Researcher: The site includes an exposed loop lysine, the kind of residue that carries the cofactor in lipoyl domains. Our target is a bacterial lipoyl-binding domain-containing protein, or one domain of it, and the binder is an antibody Fv.

Target: MTSTPLLMPQLGNEITEAEVTEWLKQPGDTVEKDELVVIITTTKMSMELEAPAAGKLGEILVPEGELAEVGAALTMIESR

Starting design: VH: EVQLLESGGGLVQPGGSLRLSCAASGFDFSSGAMSWVRQAPGKGLEWVSSISGGRDRTYYADSVKGRFTISRDNSKNTLYLQMNSLRAEDTAVYYCARLLYTKSKGGYGTAVWGQGTTVTVSS VL: QAVLTQPASLSASPGASASLTCTLRSGFSVDGFSIYWYQQKPGSPPQYLLRYLSDSKKQQGSGVPSRFSGSKDASANAGILLISGLQSEDEADYYCMIILGGRRVFGGGTKLTVL

Modelled complex:
């Protein structure tokens, strides 16, 4: 019923975008809240993003190697 | 149950080639990156190469770029490393690894290393 | 100009605690990186221990005892592996790793001796 976006987080004062480096989960995979889903990278950092909710991972909106701005949806989590 | 098993190592002369294989079982092989990490005798761990789950992206250490090629066959749950133009400094145990822990339903992790396969490059 | 620096060796007594450091080269801030830790006993492949980004974003490997934990010392620009209640089986080599772009970068490793 609920669709929750996984968003590119705020990364610091001057960081407005990051590269999606590696998806750890694929569309259709079941995820738990706080499970690692994707790795993002900037020139100053690399970090893993966690699922914001339990559910199924939706379609990949930002493929590996692509940039996404802070606040952009990277995928959706489909929850009940 | 989670297992990585490397094969294909051996003795080879400088300039030669070898192809390493890594058979995976017991986890969702296709969902994430796989890596090769090597360890020279008496030395530390050195990352060699990684490939994404979708096979879209490959990454190489500078020391092997242009000589080694990583690939995967997700339908066979197998990771490969083609090593060409081998040098004495490539002598090491080569590990196949899922370096990053991802929690699956039921609590099992998937950060796992194989037992390694030995590559010796010597005249 | 190693990206990650670990002391070559460290000794501690059974029952004590050990603090293993993993220092990032200047130009990288430890606050921006997950620090991955691996244990390798003689004759065996490495095994994943844990990841630490922050107290709210960390993860322990399956079967890894709770006496292993991660932290950071921002003033030293270092990740820290804390091992409390040291036991003889904790004698091993310990490696840190970070993800840097698409690369994985290991430290040189620390040999922990439990005397």
């Amino acid at each position: 019923m609920t669709s929750t976006p996984l968003l590119m987080p705020q990364l610091g004062n001057e960081i407005t975008e990051a590269e999606v480096t590696e998806w750890l989960k694929q569309p259709g995979d079941t995820v738990e809240k706080d499970e690692l889903v994707v790795i993002i990278t900037t020139t100053k950092m690399s970090m893993e993003l966690e699922a914001p909710a339990a559910g199924k991972l939706g379609e990949i909106l930002v493929p590996e190697g692509e940039l996404a701005e802070v606040g952009a949806a990277l995928t959706m989590i489909e929850s009940r | 149950e989670v297992q990585l098993l490397e094969s294909g190592g051996g003795l080879v002369q400088p300039g030669g080639s070898l192809r390493l294989s890594c058979a995976a079982s017991g986890f969702d092989f296709s969902s994430g990156a796989m890596s090769w990490v090597r360890q020279a005798p008496g030395k530390g761990l050195e990352w060699v190469s990684s490939i994404s789950g979708g096979r879209d992206r490959t990454y190489y250490a500078d020391s092997v770029k242009g000589r080694f090629t990583i690939s995967r066959d997700n339908s066979k749950n197998t990771l490969y490393l083609q090593m060409n133009s081998l040098r004495a400094e490539d002598t090491a145990v080569y590990y196949c690894a899922r370096l990053l822990y991802t929690k699956s339903k039921g609590g099992y992790g998937t950060a796992v290393w194989g037992q390694g396969t030995t590559v010796t490059v010597s005249s | 100009q190693a990206v990650l620096t670990q002391p070559a060796s460290l000794s501690a007594s059974p029952g004590a605690s050990a603090s293993l450091t993993c220092t990032l080269r200047s130009g990288f801030s430890v606050d921006g990186f997950s620090i991955y830790w691996y244990q390798q006993k003689p004759g065996s492949p490495p095994q994943y221990l844990l990841r630490y980004l922050s107290d709210s974003k960390k993860q322990q490997g399956s079967g890894v005892p709770s006496r292993f934990s991660g932290s950071k010392d921002a003033s030293a620009n270092a990740g820290i592996l804390l091992i409390s209640g040291l036991q003889s089986e904790d004698e091993a080599d310990y490696y840190c790793m970070i993800i840097l772009g698409g690369r994985r970068v290991f430290g040189g490793g620390t040999k922990l001796t439990v005397l």

Modeller: All structures and binding effects here are predicted by computation rather than measured. HC and LC mark the binder's heavy and light chains, each numbered sequentially.

Researcher: What does L to Q at position 53 of the LC do?

Modeller: Predicted affinity increases, and this mutant becomes the running best. In CDR-L2, the leucine rests against target M47, whereas glutamine only grazes it. That lighter contact does not explain the gain.

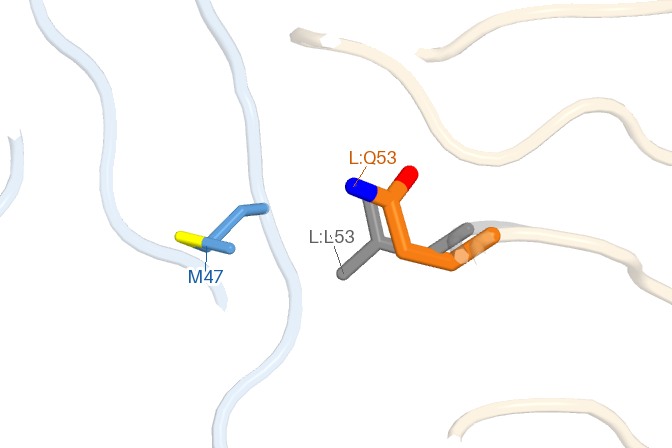
LC L to Q at position 53 beside target M47, with the old side chain gray, the new one orange and the target blue. Here and below, any dashes link polar atoms that lie close in one sampled model; a bond that most other predictions lack is treated as absent in the text.

Researcher: And R to D at position 57 of the HC, in CDR-H2?

Modeller: Predicted binding is about the same, so arginine stays. Both side chains lie against target E64, but aspartate loses the hydrogen bond to its backbone and brings a like charge close. LC G101 also loses its backbone hydrogen bond to target S46. The contacts look poorer than the outcome suggests.

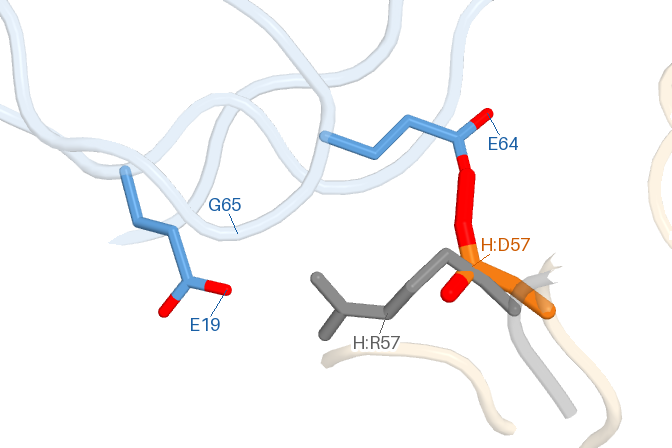
HC R to D at position 57, with target E19, E64 and G65.

Researcher: What about R to Q at position 57 of the HC?

Modeller: It performs much like the running best in silico and is not kept. Glutamine still touches target E64 without the bond to its backbone, and HC R55 loses contact with that glutamate. A positive charge at position 57 appears dispensable.

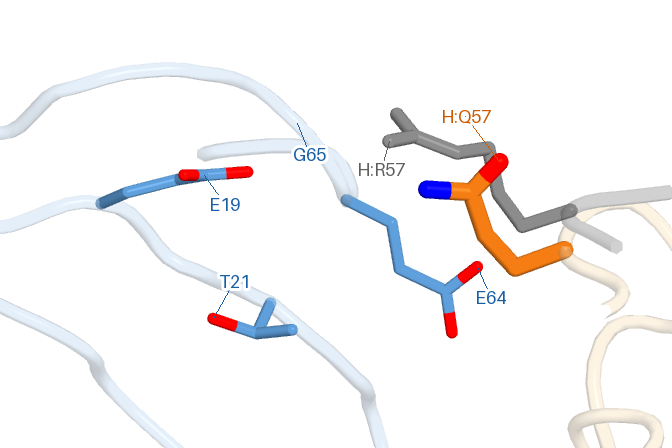
HC R to Q at position 57, with target E19, T21, E64 and G65.

Researcher: How does G to P at position 32 of the HC fare?

Modeller: Predicted affinity holds level, and glycine remains. This CDR-H1 glycine only brushes target L24, and proline makes no lasting target contact. Neighbouring HC S31 gains a hydrogen bond to target D29, without evident benefit.

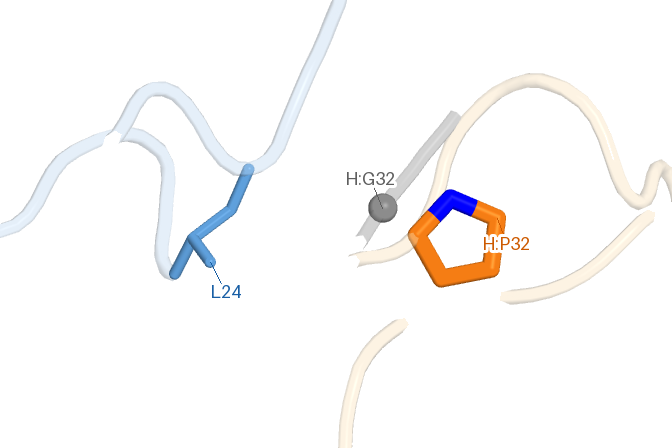
HC G to P at position 32, with target L24.

Researcher: What happens with R to E at position 51 of the LC framework?

Modeller: Predicted affinity decreases sharply, so the mutation is dropped. Arginine lies against target L36 and forms salt bridges with target E48 and E50. With glutamate, the binder cannot be placed reliably. Losing those bridges is the likely cause, perhaps compounded by repulsion.

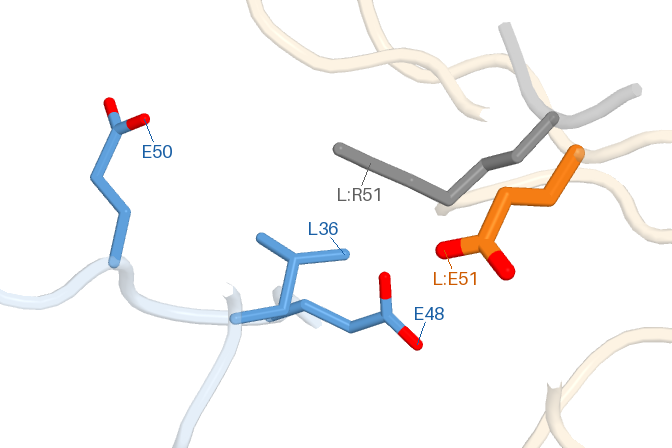
LC R to E at position 51, with target L36, E48 and E50.

Researcher: And R to G at position 51 of the LC?

Modeller: This mutant also underperforms severely in silico, again with no dependable binding arrangement, and arginine stays. Glycine adds no negative charge, so repulsion alone cannot explain both results. The arginine's own salt bridges and packing seem to matter.

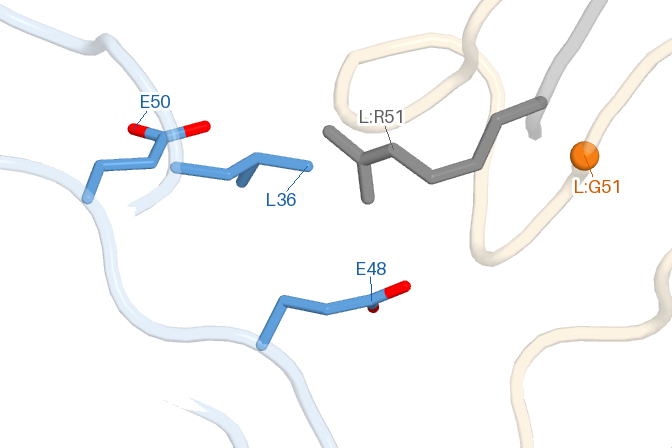
LC R to G at position 51, with target L36, E48 and E50.

Researcher: What about S to D at position 56 of the LC, in CDR-L2?

Modeller: Modelled binding is essentially unchanged, so serine is retained. Either residue hardly reaches target E50. Elsewhere, target E64 loses its contact with HC R55 and its backbone bond with HC R57, while the like-charged HC D56 comes close, all without apparent cost.

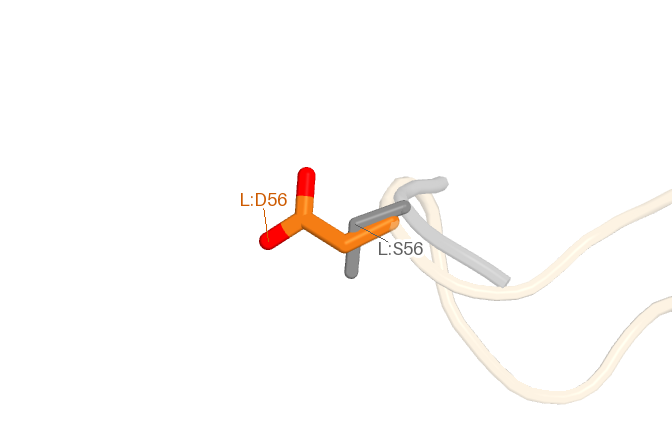
LC S to D at position 56, with no target residue near enough to show.

Researcher: How about Q to F at position 53 of the LC?

Modeller: The two are about even in silico, and glutamine stays. A glancing contact with target M47 gives way to one with target S46. HC A33 gains contact with target E22, while hydrogen bonds from HC R57 and LC G101 disappear. Since phenylalanine matches glutamine, polarity alone is unlikely to explain glutamine's advantage over leucine.

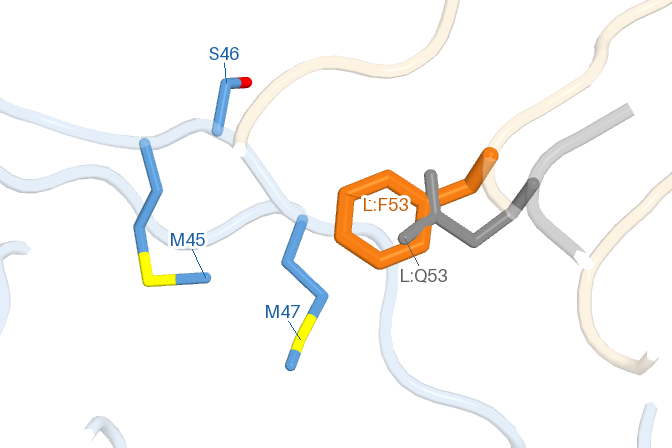
LC Q to F at position 53, with target M45, S46 and M47.

Researcher: What does L to F at position 100 of the LC do?

Modeller: It is predicted to improve binding greatly and joins the running best. This CDR-L3 leucine merely skims target S46, whereas phenylalanine settles against target T41, T43 and M45. The broad ring probably covers threonine methyl groups and methionine surface that leucine leaves exposed.

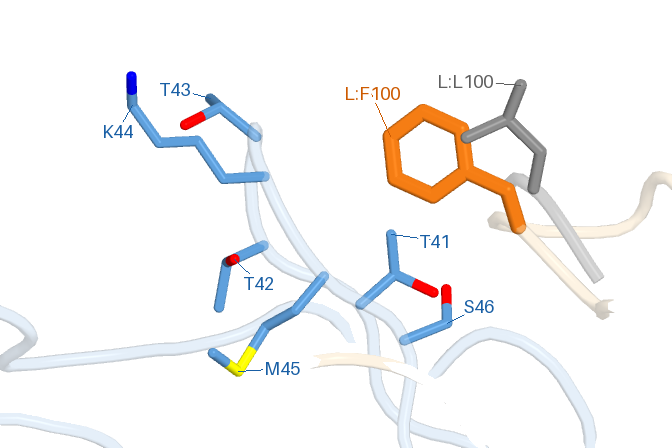
LC L to F at position 100, with target residues T41 through S46.

Researcher: And F to W at position 33 of the LC, in CDR-L1?

Modeller: Predicted affinity decreases steeply, so phenylalanine stays. It contacts target M45, and tryptophan extends that to target K44 and S46. However, LC F100 loses its packing against target T41, T43 and M45. The two rings may compete for one loop, with the larger displacing a more valuable contact.

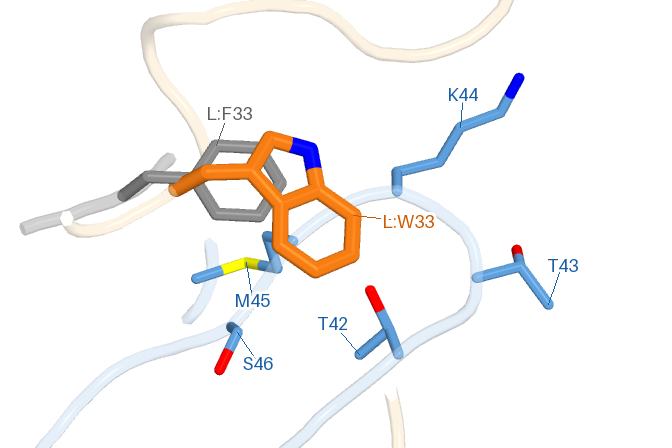
LC F to W at position 33, with target residues T42 through S46.

Researcher: What comes of D to N at position 28 of the HC?

Modeller: This mutant outperforms the running best in silico and replaces it. The CDR-H1 aspartate sits near the like-charged target D29. Asparagine, similar in shape but neutral, touches it only lightly, so relief of repulsion is a plausible reason. HC S31 also gains a backbone hydrogen bond to target Q26.

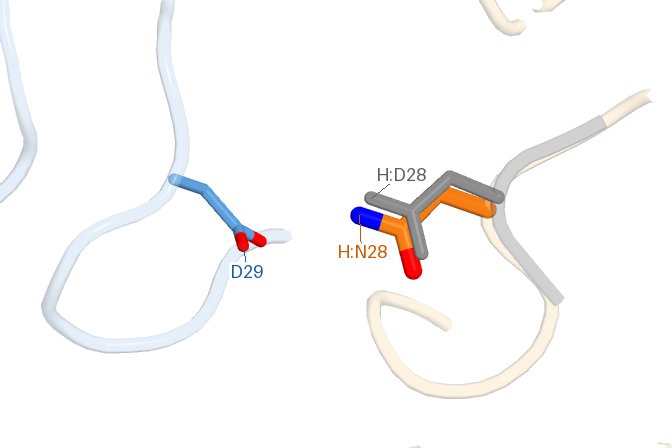
HC D to N at position 28, with target D29.

Researcher: How does S to T at position 52 of the HC fare?

Modeller: Predicted affinity increases, and threonine is carried forward. It keeps serine's hydrogen bond to target E64 and adds packing against target E22 and E64. HC G54 and R55 gain backbone hydrogen bonds to that same E64, and HC R55 meets target P63, though HC Y59 loses its bond to the target T21 backbone. The extra methyl group may help seat CDR-H2.

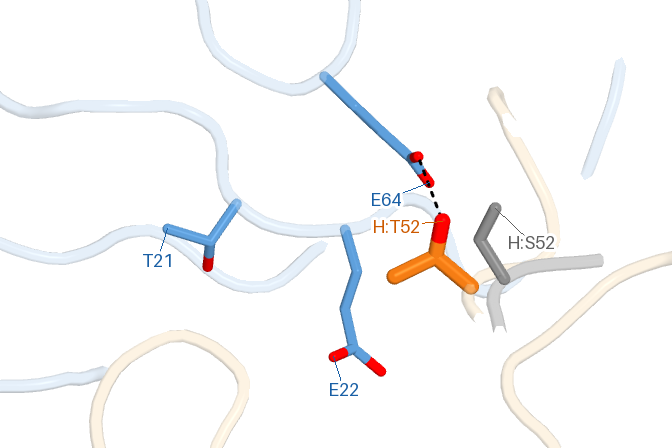
HC S to T at position 52, with target T21, E22 and E64.

Researcher: What about S to K at position 34 of the LC?

Modeller: It is predicted to impair binding severely and is discarded. The CDR-L1 serine hydrogen-bonds to target E48. Lysine instead presses against target M47 and E48 and forms a salt bridge with target E50, but the binder shifts. Despite new contacts elsewhere, HC N28, S31 and T52 lose hydrogen bonds. Lysine is probably too long here, however suitable its charge.

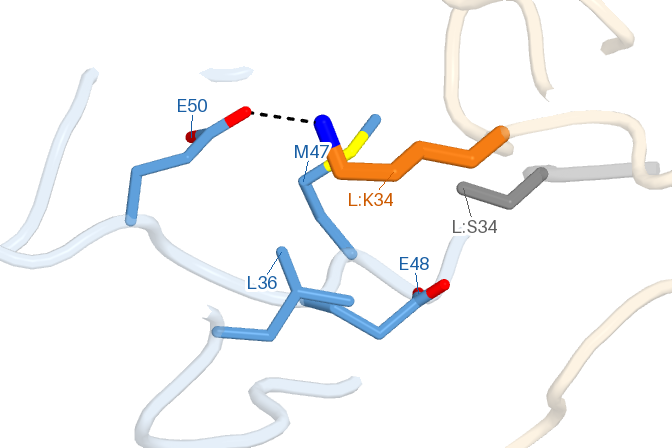
LC S to K at position 34, with target L36, M47, E48 and E50.

Researcher: And G to R at position 54 of the HC?

Modeller: The mutant underperforms in silico, so glycine remains. Its backbone hydrogen bond to target E64 is exchanged for arginine's bond and packing with target Q26. HC R55 loses its hydrogen bonds to target E64, and HC A33 replaces HC T52 against target E22. The new contact seemingly cannot repay the disruption of CDR-H2.

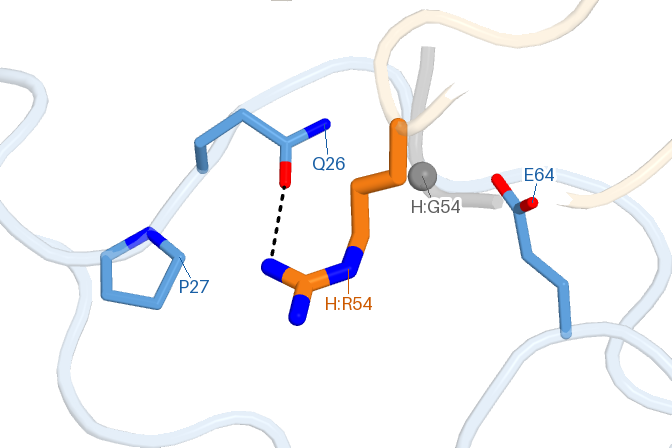
HC G to R at position 54, with target Q26, P27 and E64.

Researcher: What does T to I at position 110 of the HC do?

Modeller: Predicted affinity is little changed, and threonine stays. Neither residue holds a stable target contact from this CDR-H3 position. LC Q59 loses its contacts with target L36 and E50, with no clear penalty.

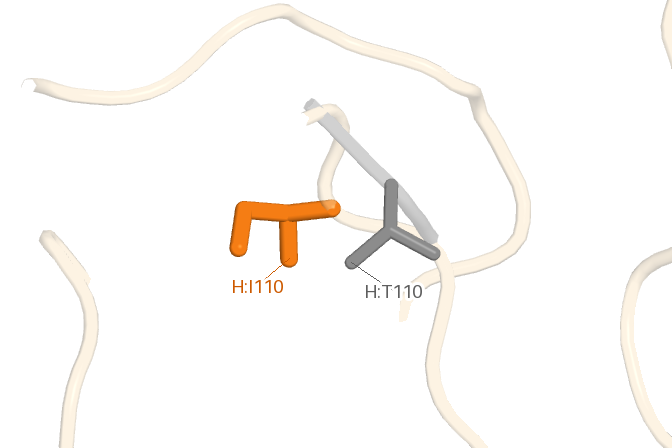
HC T to I at position 110, with no target residue near enough to show.

Researcher: Which design is best overall?

Modeller: The one combining LC Q53 and F100 with HC N28 and T52. It far outperforms the start in silico, and its interface is predicted with confidence.

Best design: VH: EVQLLESGGGLVQPGGSLRLSCAASGFNFSSGAMSWVRQAPGKGLEWVSSITGGRDRTYYADSVKGRFTISRDNSKNTLYLQMNSLRAEDTAVYYCARLLYTKSKGGYGTAVWGQGTTVTVSS VL: QAVLTQPASLSASPGASASLTCTLRSGFSVDGFSIYWYQQKPGSPPQYLLRYQSDSKKQQGSGVPSRFSGSKDASANAGILLISGLQSEDEADYYCMIIFGGRRVFGGGTKLTVL

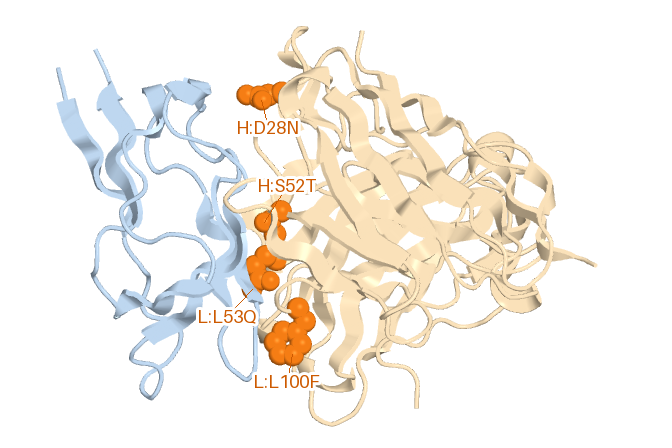
The whole complex, with the target pale blue, the binder pale orange and side chains that differ from the start as orange spheres.

Researcher: What does this target want from a binder?

Modeller: The predictions favor arginine at LC 51 facing target E48 and E50, with the small LC S34 and the aromatic LC Y36 hydrogen-bonding to target E48. They favor phenylalanines at LC 33 and 100 against the lysine-bearing loop. On the HC, they prefer neutral N28 beside target D29, and T52 and G54 bonding to target E64. HC 57 is tolerant, and LC 53 accepts glutamine or phenylalanine. They argue against removing LC R51, placing an acid at HC 28, or enlarging LC F33, LC S34 or HC G54, where new local contacts come at the expense of others.